# Fitting a nanobody to an ImmA/IrrE metallo-endopeptidase

How does a protein grip a surface where greasy side chains lie next to histidines, acids and exposed backbone? It has to cover the nonpolar parts without leaving buried polar groups short of partners. That is the problem on our target, an ImmA/IrrE family metallo-endopeptidase from Actinomyces, possibly one domain of a larger protein. All the structures and binding effects here come from computation, and none from laboratory measurement.

The target sequence: MRPTMDALLDNAAEQGILVHWVTRMPAGLRGAYHLATRMILLREGMPDRLAVPTLMHELEHARRGDDGHQGGAVEAHINRAVACRLVTPESYRRAEVAVGPHPGALAVELDVARWVVAAYQDMLRVR

The starting nanobody: EVQLQASGGGFVQPGGSLRLSCAASGYIGSILVVGWFRQAPGKEREFVSAIYLFSPGITYYADSVKGRFTISRDNSKNTVYLQMNSLRAEDTATYYCAPGDPFVNPRDPTDYPYWGQGTQVTVSS

The predicted pose of the binder on its target:
Amino acid sequence: MRPTMDALLDNAAEQGILVHWVTRMPAGLRGAYHLATRMILLREGMPDRLAVPTLMHELEHARRGDDGHQGGAVEAHINRAVACRLVTPESYRRAEVAVGPHPGALAVELDVARWVVAAYQDMLRVR
Amino acid sequence: EVQLQASGGGFVQPGGSLRLSCAASGYIGSILVVGWFRQAPGKEREFVSAIYLFSPGITYYADSVKGRFTISRDNSKNTVYLQMNSLRAEDTATYYCAPGDPFVNPRDPTDYPYWGQGTQVTVSS
Repeated sequence: MRPTMDALLDNAAEQGILVHWVTRMPAGLRGAYHLATRMILLREGMPDRLAVPTLMHELEHARRGDDGHQGGAVEAHINRAVACRLVTPESYRRAEVAVGPHPGALAVELDVARWVVAAYQDMLRVR
Repeated sequence: EVQLQASGGGFVQPGGSLRLSCAASGYIGSILVVGWFRQAPGKEREFVSAIYLFSPGITYYADSVKGRFTISRDNSKNTVYLQMNSLRAEDTATYYCAPGDPFVNPRDPTDYPYWGQGTQVTVSS
């Protein structure tokens, strides 16, 4: 069951995490988490298909207590965890049969962001 | 406002290494970006490196130092470091660190309103 944006924002509020919407993000980021202030920054203007996985990613940084010291392996690990919550093995298999393995076609078929499909495929390769 | 203080400068031979420290004099918890700049006599301050203090931890480097300098921070989040390897004569300058605004250009010194004292780095044979 996919979480709604409202449910994720309620979850953040319950943990005392502040969510700030900003018009411009450094380096073109969609989201960021700042441990010292327990603040999540989210880029304005994202449709829920993109905003939901972005907020899930930042909430995972919050759960882990990440301070930005981590390398790219942590980012990939979090992306895989988000993808596994948004895409089931059954839905992935049926989508791949229907439209093939290309991430763009799968993203449309699964109704998720392209990076979510890429992270799911990455998870299959590390298994 | 929080002022950051750079330290750890000194004399070193070409090819040598130094590690500079940038420490806060107050609450550092609201600082979201730290920038390193340097200034040689008769020249304007130039960008060296910057680090964002959030996840993901984004770093920036000037082309002239990329591959030789590494910006990092300790787990206490009170100190940012600049590891300088393979030092050259042209790296001779006073080095400054400053808190920046994450929503503006981290490479632009005009986006850093508050500056502490710098630390002198001299690279000579």

Numbering runs sequentially along each chain, without an antibody scheme. Substitutions are always in the binder, and I label the target's residues as such.

At the start, the binder's CDR2 loop lies along the target strand carrying A32, Y33 and H34, between target loops around P26 and G68. CDR1 and CDR3 rest on strand residues, including target M39 and L41. Each candidate is built on the best design so far and compared with it.

## CDR2 and its neighbors along the strand

We begin with G29S/L53F/I58T/F103Y. G29 grazes the target, L53 makes a backbone hydrogen bond to target H34, I58 rests on target L29, and F103 covers target V22 and L41. The predicted effect is negative, and the model cannot place the binder reliably. Adding hydroxyls at two nonpolar contacts may be costly.

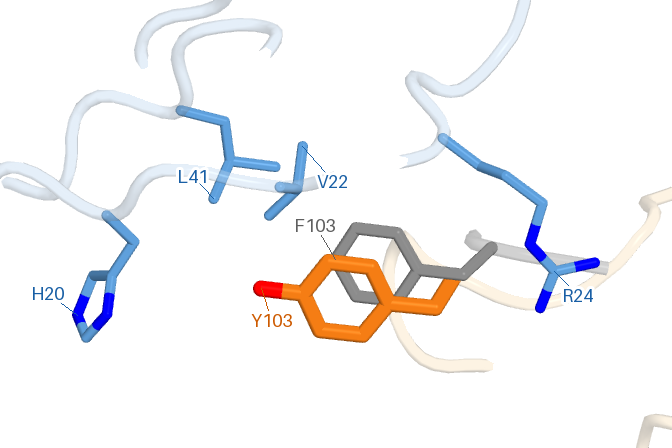
F103Y near target V22, R24 and L41, with the old side chain gray, the new one orange and the target's residues blue. Dashes in these pictures mark polar contacts in a single prediction; only those that persist from model to model count as bonds in the text.

Next is Y52H/L53V/G57F/I58D, all in CDR2. Y52 lies against target P26 and G57 brushes target G68, while L53 and I58 sit as before. The predicted loss is large, with no dependable pose. An aspartate facing the target's leucine is one plausible cause.

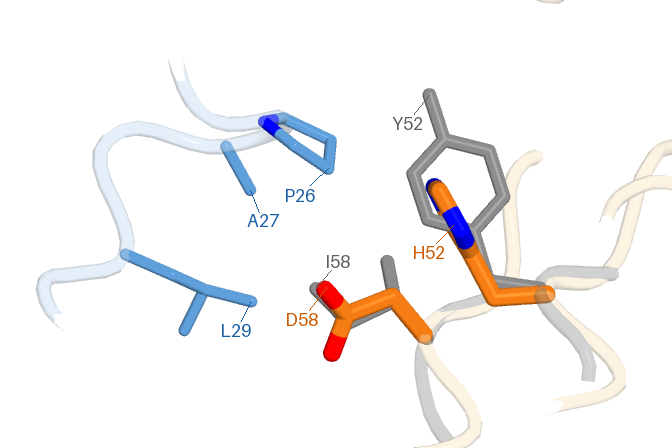
I58D and Y52H, laid onto the earlier pose, near target P26, A27 and L29.

G29S/I31L/F103Y leaves CDR2 alone. G29 and I31 have only glancing contact around target H34, and F103 covers target V22 and L41. This candidate is predicted to bind more weakly, and its position is uncertain. It shares G29S and F103Y with the first, so suspicion falls on both without separating them.

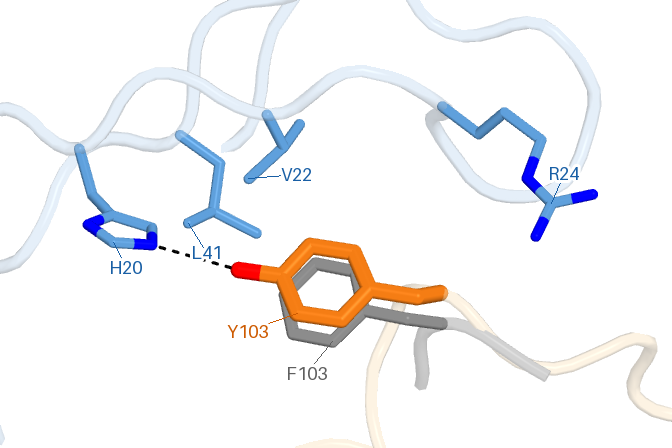
F103Y beside target H20, V22, R24 and L41.

Now consider Y52P/I58L/V104P/R107E. Y52 and I58 sit on target P26 and L29, V104 skims target R24, and R107 has no lasting contact. The combination is predicted to be very harmful, and no clear complex emerges. Proline removes the ring at 52 and may distort either loop.

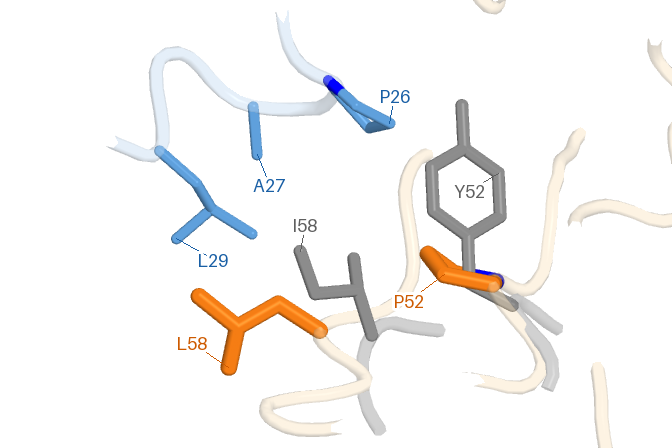
I58L and Y52P by target P26, A27 and L29.

L32R/L53K/P56L/V104E introduces several charges. L32 lies on target H34 and M39, L53 bonds through its backbone to target H34, P56 touches target L29, and V104 is near target R24. The predicted effect is strongly negative, again without a trustworthy pose. Charges at 32 and 53 may be hard to bury against the strand.

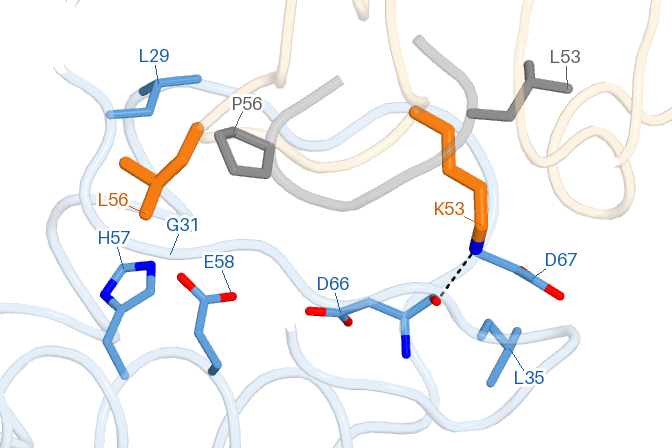
P56L and L53K among target L29, L35, H57, E58 and D66.

With L53I/F54Y/S55E/F103Y we reach the middle of CDR2. Alongside the L53 and F103 contacts we know, F54 lies on target P26, A32 and H34. S55 pairs with the backbone of target Y33, touches target H61, and hydrogen bonds to target G68 and Q70. We get a large predicted loss and an unresolved pose. Glutamate may be unwelcome so near target D66 and D67.

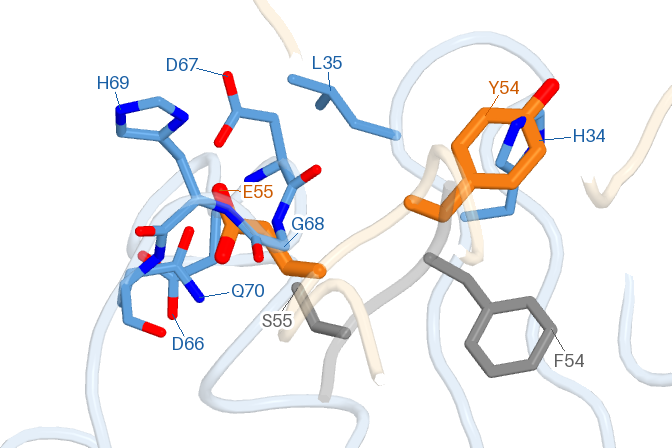
S55E and F54Y, laid onto the earlier pose, near target H34, L35 and D66 through Q70.

## From the hydrophobic patch to the helix

L32Y/L53M/P56R/P102L spans all three loops. L32 sits on target H34 and M39, L53 bonds to target H34, P56 meets target L29, and P102 only grazes target P26. This candidate is predicted to bind much more tightly, and it becomes the best design so far.

R56 forms a salt bridge with E75 on a target helix. L102 spreads across target V22, P26 and L41, and Y32 lies on target H34 and L41, while M53 makes only light contact. Binder I28 picks up target A36, but S55 gives up its side-chain hydrogen bonds and F103 leaves target V22. A matched charge and better hydrophobic coverage probably outweigh those losses, though no single substitution can take the credit.

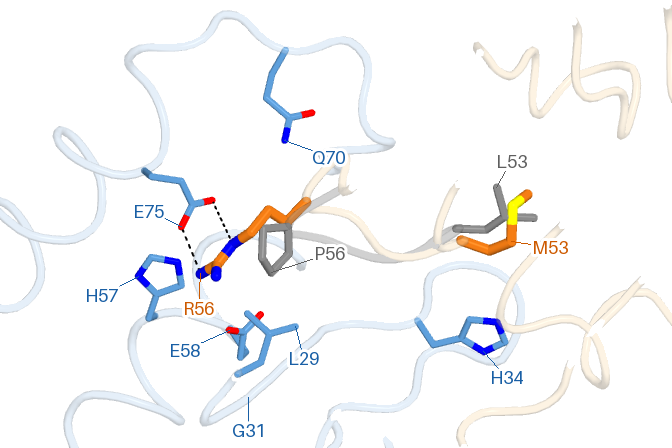
P56R and L53M with target L29, H34, H57, E58 and E75.

From this new base comes Y32F/M53G/S55D/R56P. Y32 covers target H34 and L41, M53 brushes target H34 and L35, S55 pairs with the backbone of target Y33 and G68, and R56 holds target E75. The predicted effect is sharply negative, and the pose is no longer reliable. Proline cannot make the salt bridge, and aspartate may repel target D66.

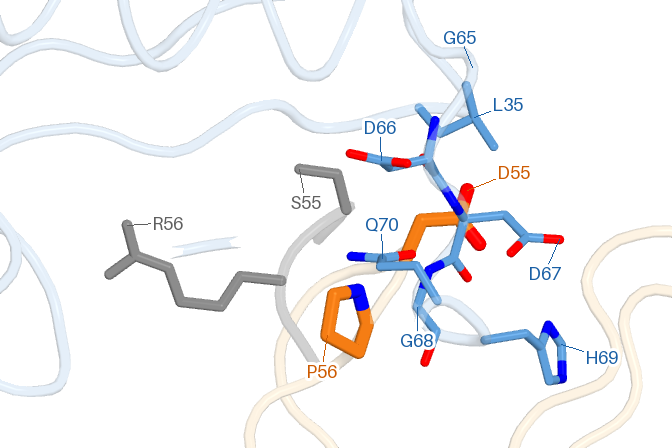
S55D and R56P, laid onto the earlier pose, near target L35, D66, D67 and G68.

Then we have G57P/I58L/F103Q. G57 skims target G68, I58 rests on target L29, and F103 now leans on target R24. The result is a predicted gain, so we carry all three forward. Q103 hydrogen bonds to target R24, L58 shifts to target A27, and P57 stays in light contact.

In this model M53 also pairs with the backbone of target L35, and R56 adds target L29 and H57, although F54 leaves target Y33. Glutamine may suit the polar arginine, and proline may steady CDR2. I58L has appeared in both a loss and a gain, a reminder that we are judging combinations.

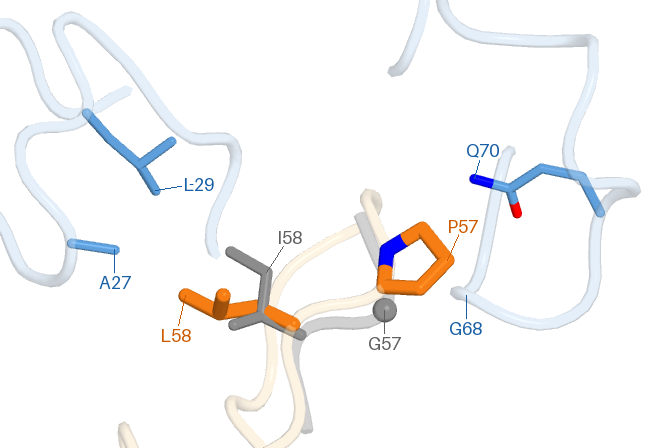
I58L and G57P next to target A27, L29, G68 and Q70.

## The H34 face and the loop around D66

In Y32L/M53W/P57S, we replace the ring on target H34 and L41, the methionine paired with target L35, and the proline near target G68 and Q70. These substitutions are predicted to be very harmful, leaving no convincing placement. Tryptophan may crowd the backbone pairing while serine loosens the loop.

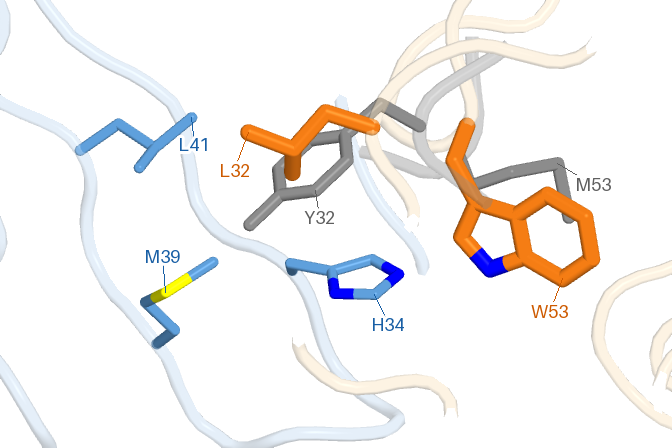
Y32L and M53W near target H34, M39 and L41.

Y52F/M53L/R56P/Q103F alters the contacts with target P26, L35, E75 and R24, respectively. It is predicted to bind far more weakly, but this time we can inspect a pose. F52 keeps target P26, and F103 still engages target R24. L53 loses the backbone pairing, P56 touches target E75 without a salt bridge, and F54 slips off target H34. New hydrogen bonds from S55 apparently do not compensate.

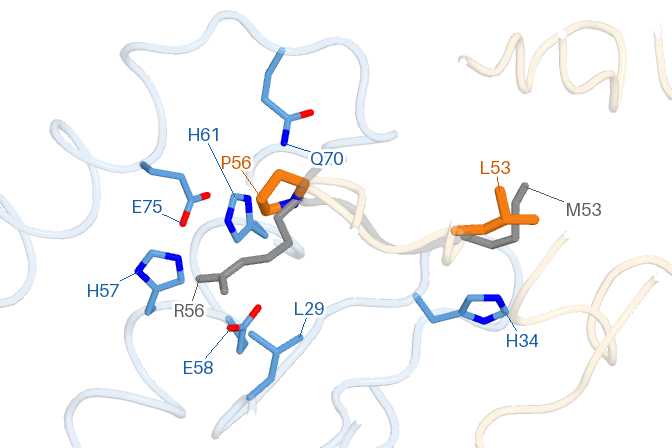
R56P and M53L with target L29, H34, H57 and E75.

Take Y32S/S55N/L58F/Q103D next. Y32 covers target H34 and L41, S55 nestles among target Y33, H61 and D66, L58 meets target A27, and Q103 bonds to target R24. The predicted loss is large, and the binder finds no settled position. Whatever aspartate might offer the arginine, shrinking 32 probably uncovers the strand.

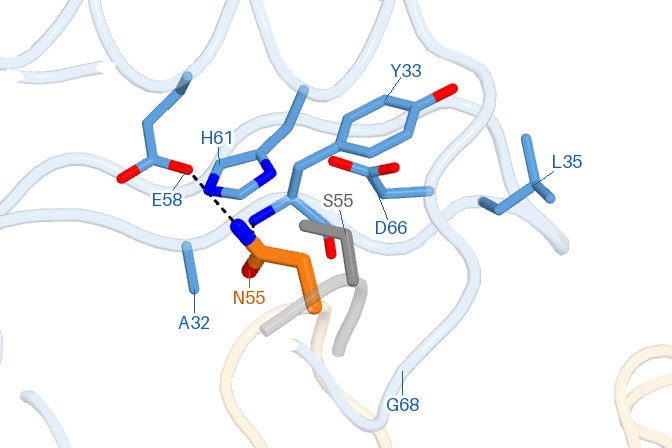
S55N among target Y33, L35, H61, D66 and G68.

Y32S/S55N/Q103W changes the same contacts at target H34, Y33 and R24, but leaves L58 alone. The predicted effect is again strongly negative, without a reliable pose. The shared pair, Y32S and S55N, is the natural suspect, although either replacement at 103 could also contribute.

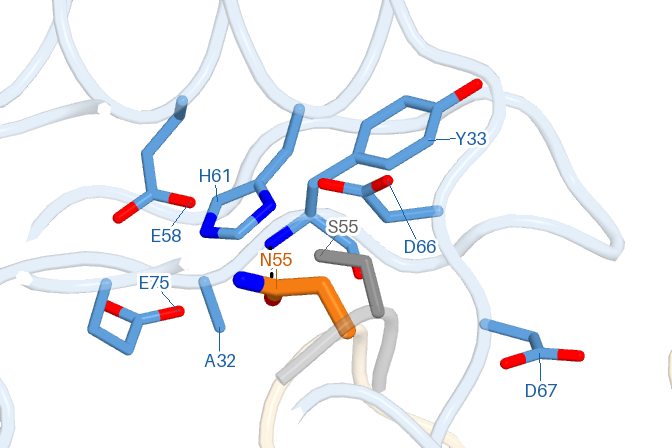
S55N with target Y33, E58, H61, D66 and D67.

## The surface around P26 and L41

Y32S/F54A/L102I changes residues that converge on target L41. Y32 also touches target H34, F54 spans target P26, L29, A32 and H34, and L102 reaches target V22 and P26. This is predicted to be very harmful, and the model offers no firm pose. Removing both rings probably hollows out the interface.

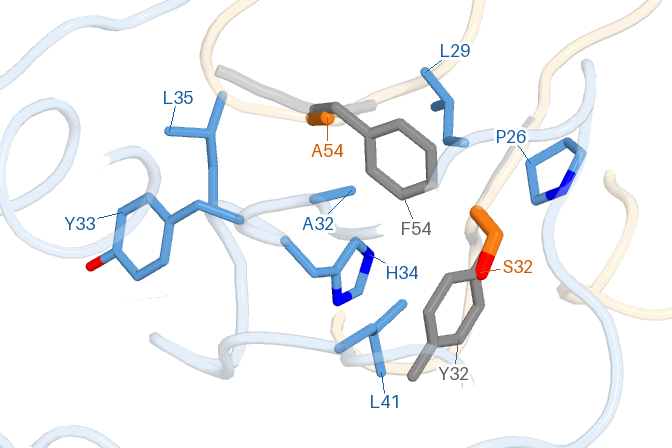
F54A and Y32S, laid onto the earlier pose, near target P26, L29, A32, H34 and L41.

In Y27N/G29E/Y32F/L102E, Y27 and G29 start at the rim near target T37, with Y32 on target H34 and L41, and L102 on target V22, P26 and L41. Binding is predicted to be much weaker. N27 and E29 add no firm contact, and F32 keeps the tyrosine's partners while adding target M39. E102, however, retains only target L41, and Q103 loses its hydrogen bond. A carboxylate on this nonpolar patch is the likeliest problem.

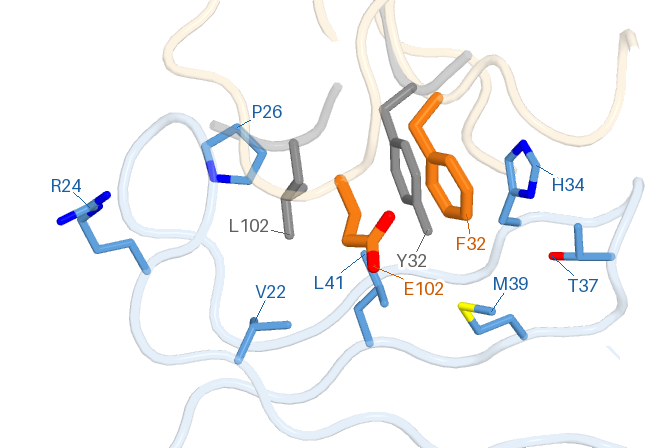
Y32F and L102E with target V22, P26, H34, M39 and L41.

Y27P/I31W/F54L/L102W redistributes bulk. Y27 grazes target T37, I31 makes a backbone hydrogen bond to target H34, and F54 and L102 share target P26 and L41. We see a large predicted loss. P27 makes no steady contact, and W31 keeps the backbone bond. W102 extends to target H20, but L54 no longer reaches target L29 or L41, and Q103 releases target R24. Extra bulk at the edge seemingly cannot replace the central ring.

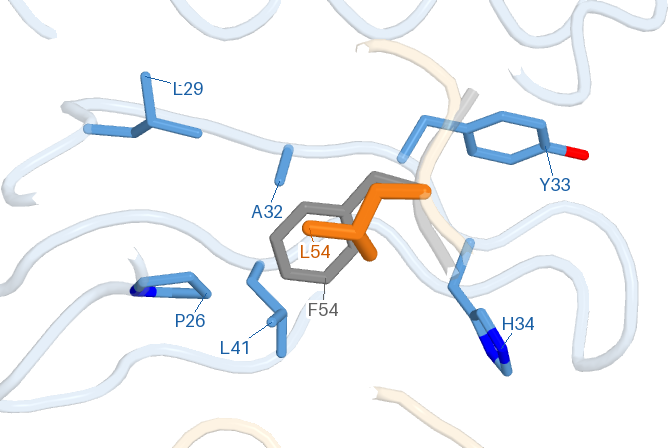
F54L against target P26, L29, A32, H34 and L41.

## The polar end of CDR2

Y27F/Y32F/S55Q/R56H removes the hydroxyls from Y27, near target T37, and Y32, on target H34 and L41. It also replaces S55, paired with target Y33 and G68, and R56, which engages target L29, H57 and E75. The predicted effect is negative. F27 has no steady contact, while F32 keeps its partners. Q55 preserves the backbone pairing and adds a hydrogen bond to target H61, so a larger residue can fit here. But H56 merely touches target E75, and F54 loses target H34. The missing salt bridge plausibly contributes.

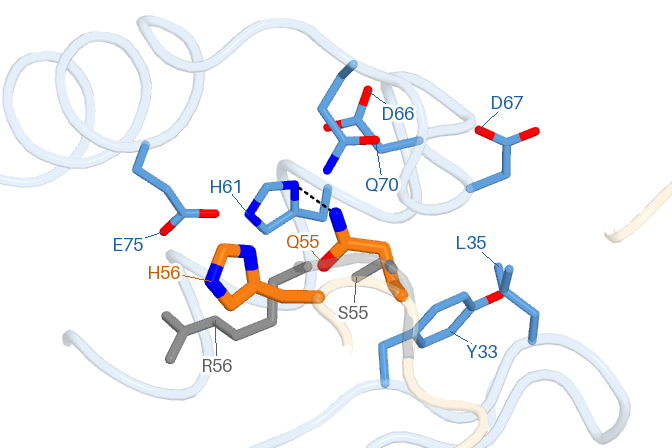
S55Q and R56H among target Y33, H61, D66 and E75.

## What this target wants

The best design overall carries L32Y/L53M/P56R/G57P/I58L/P102L/F103Q. It is predicted to bind much more tightly than the start, with a confidently modelled interface.

Its sequence: EVQLQASGGGFVQPGGSLRLSCAASGYIGSIYVVGWFRQAPGKEREFVSAIYMFSRPLTYYADSVKGRFTISRDNSKNTVYLQMNSLRAEDTATYYCAPGDLQVNPRDPTDYPYWGQGTQVTVSS

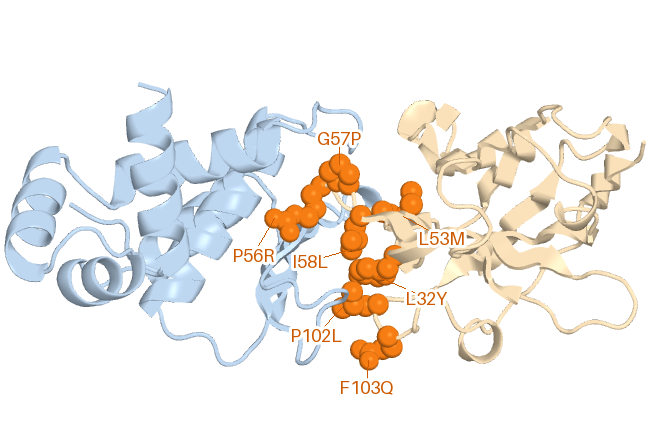
The whole final complex, with the target pale blue, the binder pale orange and the side chains that differ from the start as orange spheres.

The predictions favor a hydrophobic center: phenylalanine at binder position 54, an aromatic residue at 32, best supported as tyrosine, and leucine at 102. Together they cover target V22, P26, H34 and L41, flanked by binder Y52 and L58. They also favor keeping M53 and S55, whose backbones pair with target L35, Y33 and G68, followed by proline at 57. The framework contributes through binder R73 and N75, which hydrogen bond to target D67 and were never varied.

Around that center, the favored side chains answer the target's charges: arginine at 56 for target E75, and glutamine at 103 for target R24. The predictions argue against shrinking the rings at 32 and 54, placing charges on the hydrophobic patch, putting an acid at 55, or giving up the salt bridge. Because every candidate combines substitutions, these preferences are best supported as a set.